User: What is the target, and where does the binder sit?

Expert: It is catechol 2,3-dioxygenase from Streptosporangiaceae, possibly just one domain. The site is mostly strands, with adjoining loop and helix residues. All structures and binding outcomes here are computational estimates, and none has been measured.

User: The target sequence is: MQAFLLLCDSAQPDLATGKIHMLGAGWSVTGPAVPPMTIAVFLRLSWSEASSPHEFSLDLVDDDGKPVTALSQEGDRPIQFSGNIGLDNAAQAAADENLRKIGLQSSFTVNVPPPPLNPGCHYKWAFTVDGEELSSIPFSIRPLPED

The starting nanobody, my first reference, is: EVQLLESGGGLVQAGDSLRLSCAASGRTLSTYGVGWFRQAPGKEREFVAAIRSDGIFSYYADSVKGRFTISRDNAKNTVYLQMNSLKPEDTAIYYCAASRYIPLDSRKIPESYDYWGQGTQVTVSS

Modelled complex:
Amino acid sequence: MQAFLLLCDSAQPDLATGKIHMLGAGWSVTGPAVPPMTIAVFLRLSWSEASSPHEFSLDLVDDDGKPVTALSQEGDRPIQFSGNIGLDNAAQAAADENLRKIGLQSSFTVNVPPPPLNPGCHYKWAFTVDGEELSSIPFSIRPLPED
Amino acid sequence: EVQLLESGGGLVQAGDSLRLSCAASGRTLSTYGVGWFRQAPGKEREFVAAIRSDGIFSYYADSVKGRFTISRDNAKNTVYLQMNSLKPEDTAIYYCAASRYIPLDSRKIPESYDYWGQGTQVTVSS
């Protein structure tokens, strides 16, 4: 299984085609005032991988691998998104020979309000499947201007 | 427009299984993602599970992970919620809802869904 992550200023799925429209994609430095951001995740799965259940998470972490937290109704919570990957039985039965040979490609986006990140610091979004980090994308926050 | 009808609810004992169905009419579900929500008396409607229109991505609330399975059968224009190892805490009215896209960041938000069923009661006795 392969994953590729992009940081975007914004992104939206095209409901008619399933493709992603991305604006301001491919940055690695932002701030010092942290804007909202979008993470686009692109997956390539072999047929055997797509036919099995998998769990994923997308986590915002600092340089030490420590989760970045944000205040929620339930207290401070790690900034994390999670879900499952895998075709159900009906989709597997309906798959054509091309899917069996070349596998599947799929994608999703996550819109994040401005996370509480510190100027001059480094962070990454880490994408984990079945407990193993499959891909990550590091970025940094510009330091505050000097006097 | 999509019209949704839930079925398969009922009264069961703790540890039992039930399968809920969300059948669509008016339009096909093949281009829609489907979510299940539940509402216990005196509580807010809460997210249970969702499956994207492509059938590749699905999401579960922590309280049901490992016990419930969402699936879809586009040929029957139906989405299922298989509920295993039921607990009294699972007692609620279960609603299915549809949207053309279920963003990971807003999957738990009922206002992100365009169409709703009328609900089916699930009661789990101890």
């Amino acid at each position: 299984m392969q994953a590729f992550l992009l940081l975007c200023d914004s992104a939206q799925p095209d409901l008619a085609t399933g493709k992603i429209h991305m604006l301001g994609a491919g940055w690695s430095v932002t701030g010092p005032a942290v804007p909202p951001m979008t993470i686009a995740v692109f997956l390539r799965l072999s047929w055997s991988e797509a036919s099995s259940p998998h769990e994923f998470s997308l986590d915002l972490v600092d340089d030490d691998g420590k989760p970045v937290t944000a205040l929620s109704q339930e207290g401070d919570r790690p900034i994390q998104f999670s879900g499952n990957i895998g075709l159900d039985n009906a989709a597997q039965a309906a798959a054509d020979e091309n899917l069996r040979k070349i596998g599947l490609q799929s994608s999703f986006t996550v819109n994040v309000p401005p996370p509480p990140l510190n100027p001059g610091c480094h962070y990454k979004w880490a994408f984990t499947v079945d407990g193993e980090e499959l891909s990550s994308i590091p970025f940094s926050i510009r330091p505050l201007p000097e006097d | 427009e999509v019209q949704l009808l839930e079925s398969g609810g009922g009264l069961v004992q703790a540890g039992d299984s039930l399968r809920l169905s969300c059948a669509a009419s008016g339009r096909t579900l093949s281009t829609y993602g489907v979510g299940w929500f539940r509402q216990a008396p005196g509580k807010e409607r809460e997210f249970v599970a969702a499956i994207r229109s492509d059938g590749i991505f699905s999401y579960y609330a922590d309280s049901v992970k490992g016990r419930f399975t969402i699936s879809r059968d586009n040929a029957k224009n139906t989405v299922y919620l298989q509920m295993n190892s039921l607990k009294p805490e699972d007692t609620a009215i279960y609603y299915c809802a549809a949207s053309r896209y279920i963003p990971l960041d807003s999957r738990k938000i009922p206002e992100s869904y365009d169409y709703w069923g009328q609900g089916t009661q699930v009661t789990v006795s101890s």

Numbering is sequential along each chain, without an antibody scheme. The binder's Ser58, in CDR2, makes a backbone-to-backbone hydrogen bond with target Asn84. Is S58T predicted to be favourable or unfavourable?

Expert: Neither; it looks neutral, so the reference stands. Thr58 keeps that bond and adds another to Asn84, while binder Ser71 loses touch with target Asp88. Backbone pairing probably accommodates either side chain.

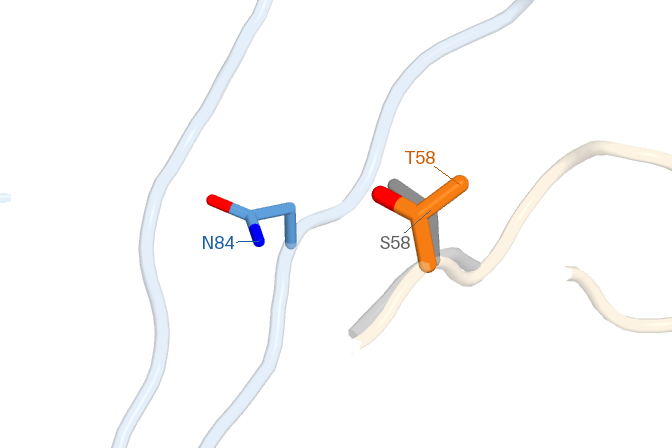
S58T beside target Asn84, with the old side chain gray, the new one orange and target residues blue. Only one of the repeated predictions is pictured each time, with dashes for its possible hydrogen bonds; the text goes by what most predictions agree on, which may be fewer bonds.

User: The binder's Tyr101, in CDR3, rests against target Pro13. Is the Y101I candidate predicted to bind better, worse or the same?

Expert: The same, and it is not kept. Ile101 touches target Pro13 and Leu15, suggesting that this nonpolar contact needs no aromatic ring.

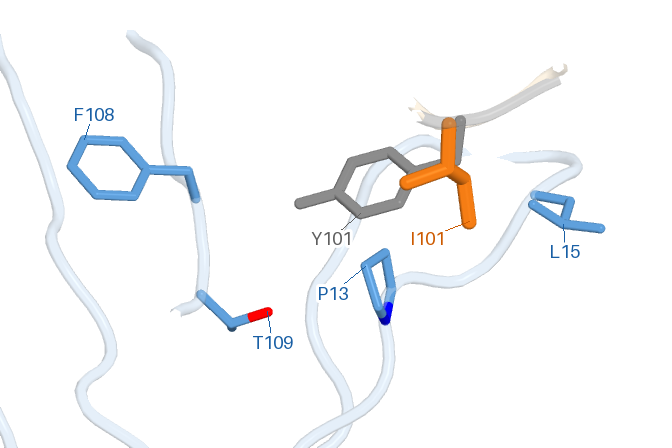
Y101I with target Pro13, Leu15, Phe108 and Thr109.

User: Back to binder Ser58, paired with target Asn84. True or false: S58G would outperform the reference in predicted binding.

Expert: False, it would fall far short, with no reliable pose. Glycine can make the same backbone bond, but its flexibility may loosen the segment that presents it.

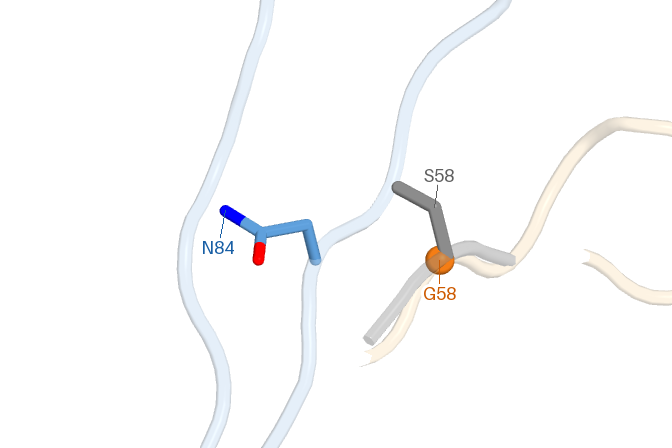
S58G beside target Asn84.

User: Binder Arg52 hydrogen-bonds to target Ser106 and the Ser107 backbone. Binder Leu104 contacts target Phe56, Phe81, Phe108 and Val110, and binder Asp105 bonds to the target's Asn111 backbone. Are R52W, L104V and D105Y together predicted to be favourable?

Expert: Strongly unfavourable, and the model cannot place the candidate with confidence. Two polar groups become bulky rings and a hydrophobic side chain shrinks. Any of these could be responsible.

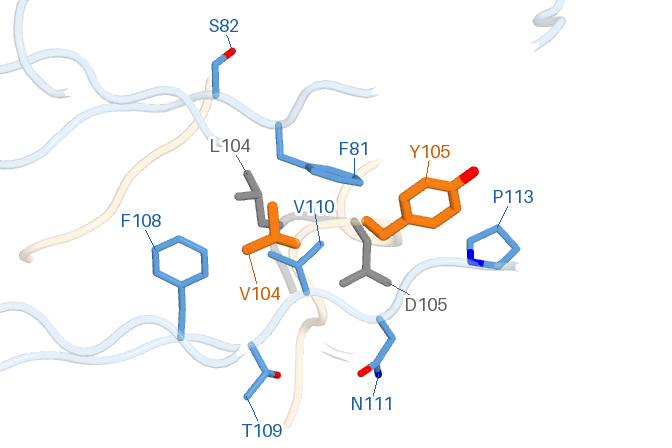
L104V and D105Y near target Phe81, Phe108, Val110 and Asn111.

User: Does S58K, again at the binder position paired with target Asn84, make predicted binding better, worse or the same?

Expert: The same, so serine stays. Lys58 retains the pairing, bonds to the target's Gly86 backbone and forms a salt bridge with target Asp88, which binder Ser71 no longer touches. Competition from water may leave these polar additions worth little.

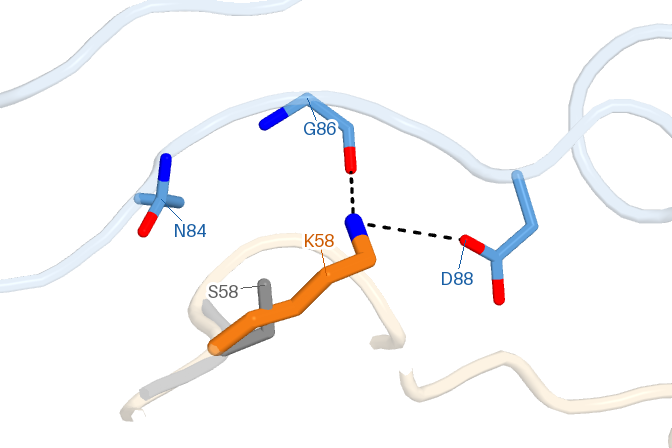
S58K with target Asn84, Gly86 and Asp88.

User: Binder Phe57, in CDR2, nestles among target Leu43, Phe56, Ile85, Ser106 and Phe108. True or false: F57H is expected to beat the reference.

Expert: False, it is expected to do far worse, and no dependable pose emerges. Histidine is smaller and more polar, probably a poor match for this largely hydrophobic patch.

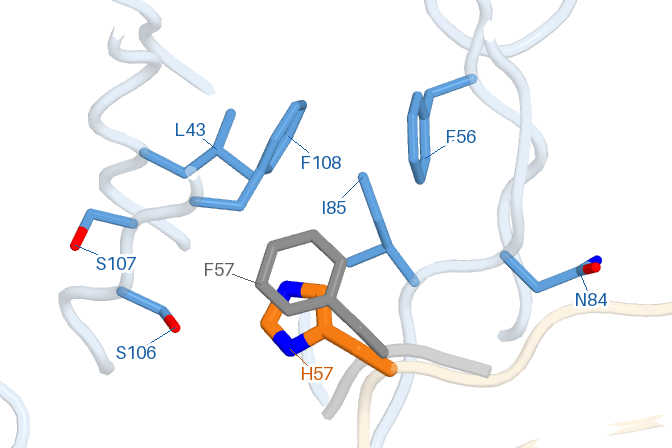
F57H laid onto the earlier design's pose, among target Leu43, Phe56, Ile85 and Phe108.

User: Now F57T, Y101F and L104M together, altering the binder's contacts with that patch, target Pro13 and the target's phenylalanine cluster. Is the prediction favourable or unfavourable?

Expert: Very unfavourable, with no trustworthy placement. Losing Phe57 is a plausible cause, given the histidine result, but the three substitutions cannot be separated.

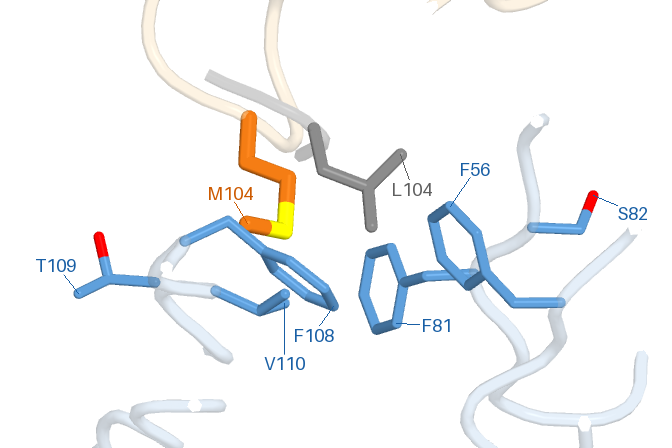
L104M laid onto the earlier design's pose, near target Phe56, Phe81, Phe108 and Val110.

User: Binder Arg100, in CDR3, leans on target Leu15. Is R100W modelled as better, worse or the same?

Expert: Worse. Trp100 still touches Leu15 and even adds a hydrogen bond to its backbone, so the contacts do not explain the decline.

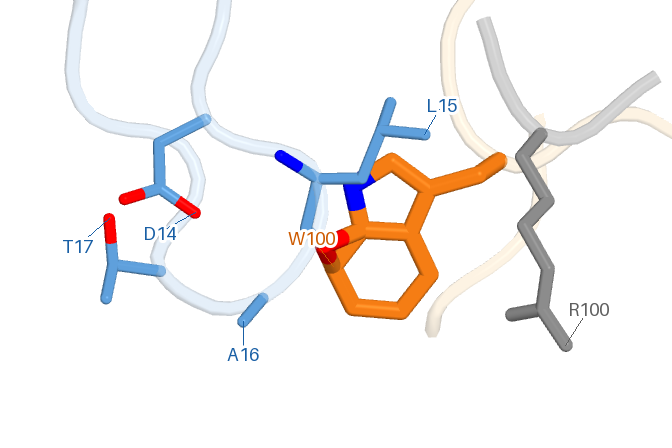
R100W beside target Asp14, Leu15, Ala16 and Thr17.

User: Binder Gly55, in CDR2, only grazes target Gly86, Leu87 and Asp88. True or false: G55V would improve predicted binding.

Expert: False, it would underperform. Val55 merely brushes target Gly86, Leu87 and Ala91. The loop may need a backbone shape that glycine adopts easily and branched valine resists.

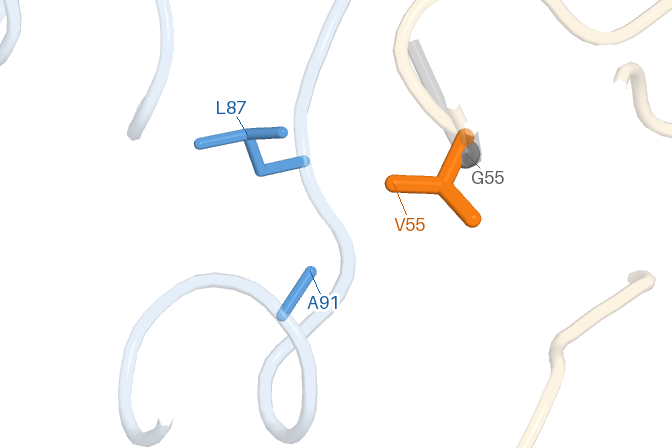
G55V near target Leu87 and Ala91.

User: Binder Leu104 sits against target Phe56, Phe81, Phe108 and Val110. Is L104F computed to be favourable or unfavourable?

Expert: Unfavourable. Phe104 picks up target Ser82 but loses Phe108. Binder Asp105 also loses its bond to target Asn111, and binder Phe57 its contact with target Ser106. The ring may be too bulky to settle here.

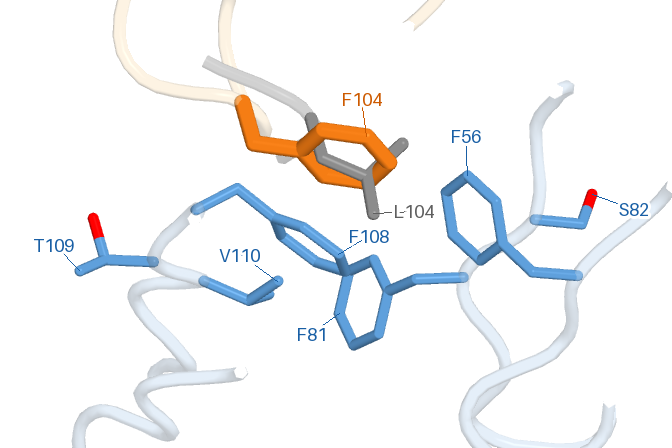
L104F among target Phe56, Phe81, Ser82, Phe108 and Val110.

User: Binder Asp54, in CDR2, hydrogen-bonds to target Ser106. Does D54E come out better, worse or the same in the predictions?

Expert: The same, and the reference is unchanged. The longer Glu54 loses the bond and only skims target Leu87 and Ser106, so that bond appears dispensable.

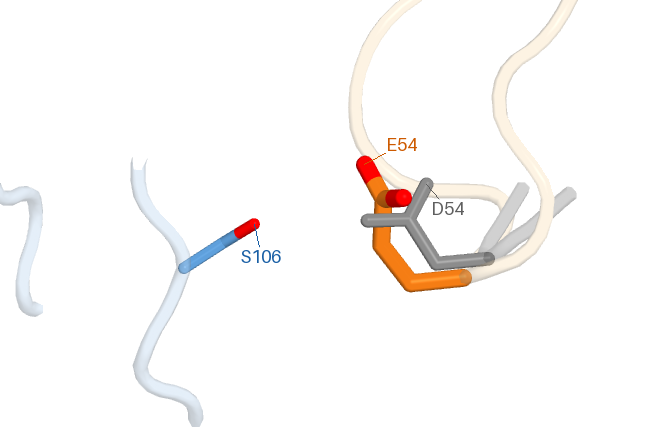
D54E beside target Ser106.

User: Binder Ile56, in CDR2, pairs its backbone with target Gly86 and touches target Leu87 and Leu104. True or false: I56L is predicted to outperform the reference.

Expert: True, and it becomes the reference. Leu56 keeps the backbone bond and lies against target Ile85, Gly86 and Leu87. Binder Ser58 gains a bond to target Asn84, while binder Asp54 and Phe57 let go of target Ser106, and binder Ser71 of target Asp88. Branching farther from the backbone may let CDR2 fit more snugly.

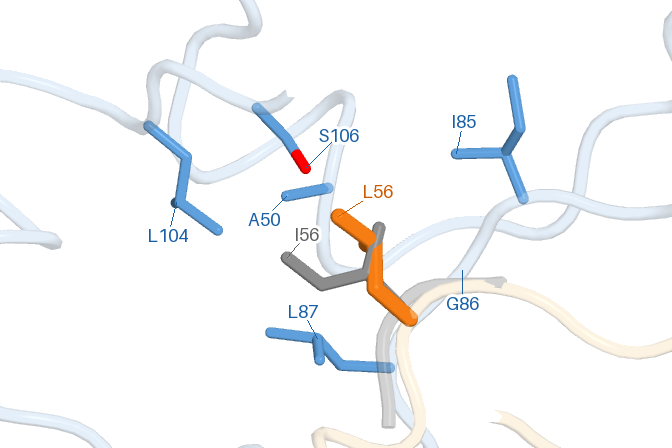
I56L with target Ile85, Gly86, Leu87 and Leu104.

User: With Leu56 in place, binder Leu104 still meets the three target phenylalanines and Val110. Is L104P predicted to be favourable or unfavourable?

Expert: Favourable, so it is carried forward. Pro104 keeps all those partners. Binder Tyr59 gains contact with target Ser82, and the backbone of binder Arg72 bonds to target Asp88. Proline's compact ring may stiffen CDR3 while fitting where phenylalanine seemed crowded.

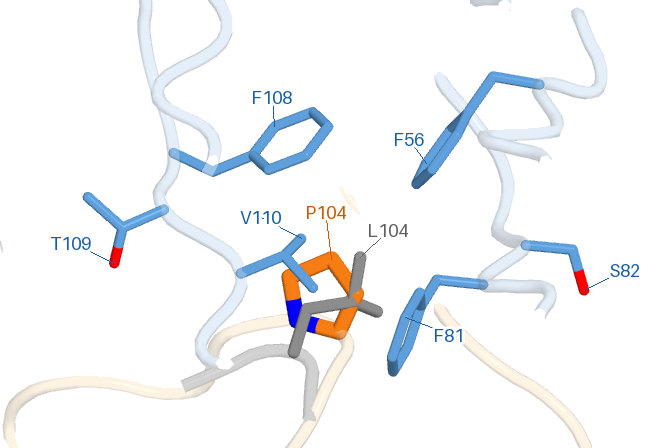
L104P among target Phe56, Phe81, Phe108 and Val110.

User: Binder Arg52 bonds to target Ser106 and Ser107, binder Leu56 lines target Ile85 to Leu87 and Leu104, and binder Pro104 occupies the phenylalanine cluster. Are R52T, L56Y and P104I together predicted to be better, worse or the same?

Expert: Far worse, without a convincing pose. Threonine probably cannot reach arginine's partners, and both earlier beneficial substitutions are replaced, so no single change can be blamed.

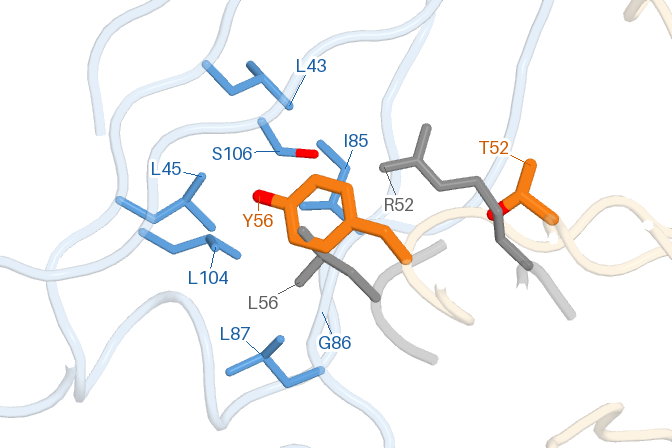
L56Y and R52T near target Ile85, Gly86, Leu87, Leu104 and Ser106.

User: In the reference, binder Ser58 bonds to target Asn84. Binder Tyr101 touches target Pro13 and now hydrogen-bonds to target Thr109, which binder Pro103 only brushes. True or false: S58T, Y101V and P103S together would improve predicted binding.

Expert: True, and all three enter the reference. Thr58 keeps the Asn84 bonds, Val101 retains Pro13 but gives up the Thr109 bonds, and Ser103 hardly touches Thr109. These contacts do not explain the gain. S58T alone looked neutral in the starting design, and none of the three can be credited individually.

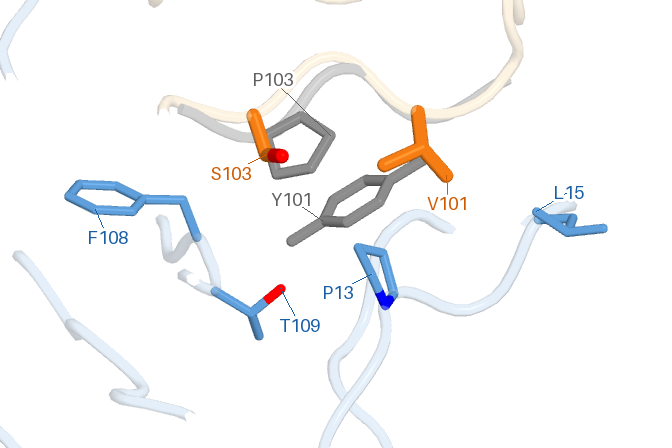
Y101V and P103S near target Pro13, Leu15, Phe108 and Thr109.

User: Binder Ser99, in CDR3, makes no consistent contact with the target. Is S99V expected to be favourable or unfavourable?

Expert: Neither; it looks neutral and is not adopted. Val99 has no lasting contact either, which probably explains the tie.

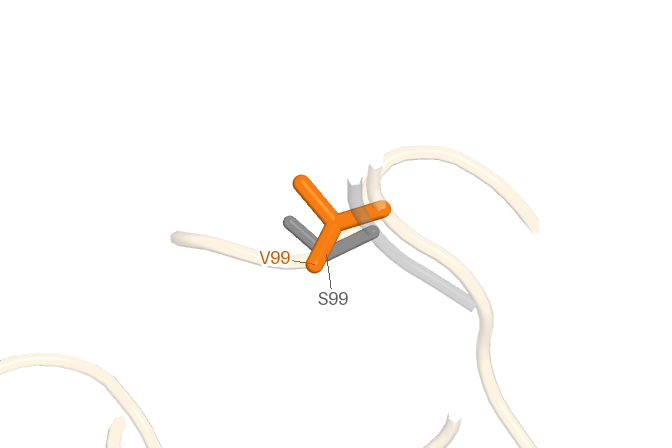
S99V, with no target residue close enough to be drawn.

User: Which design is best overall?

Expert: The one carrying I56L, S58T, Y101V, P103S and L104P. It is predicted to bind far better than the start, with a confidently modelled interface.

Its sequence is: EVQLLESGGGLVQAGDSLRLSCAASGRTLSTYGVGWFRQAPGKEREFVAAIRSDGLFTYYADSVKGRFTISRDNAKNTVYLQMNSLKPEDTAIYYCAASRVISPDSRKIPESYDYWGQGTQVTVSS

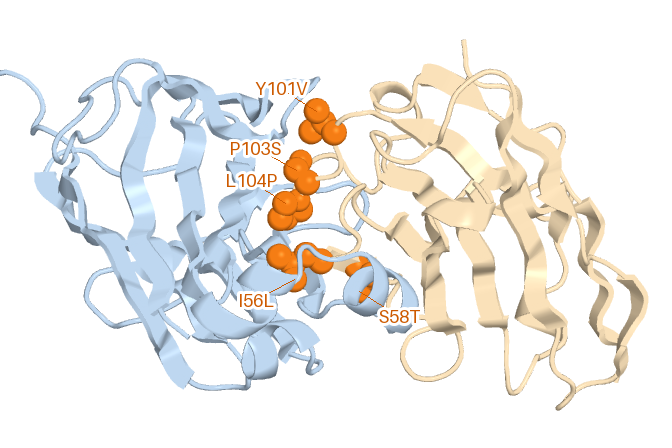
The final complex, with the target pale blue, the binder pale orange and the side chains that differ from the start as orange spheres.

User: What does this target want from a binder?

Expert: The predictions favor hydrophobic side chains of the right shape, supported by backbone pairing. In the binder, that means Phe57 against target Leu43, Phe56, Ile85 and Phe108, compact Pro104 in the phenylalanine cluster, and Leu56 along target Ile85 to Leu87. Binder positions 56 and 58 pair with the backbones of target Gly86 and Asn84. Position 58 accepts serine, threonine or lysine, and an aliphatic side chain at 101 suffices against target Pro13.

The best design also keeps binder Arg52 bonded to target Ser106 and Ser107, and binder Asp105 to target Asn111, though neither was changed alone. In the binder, the predictions argue against histidine at 57, glycine at 58, valine at 55, tryptophan at 100 and phenylalanine at 104, and they suggest that an extra hydrogen bond or salt bridge need not help.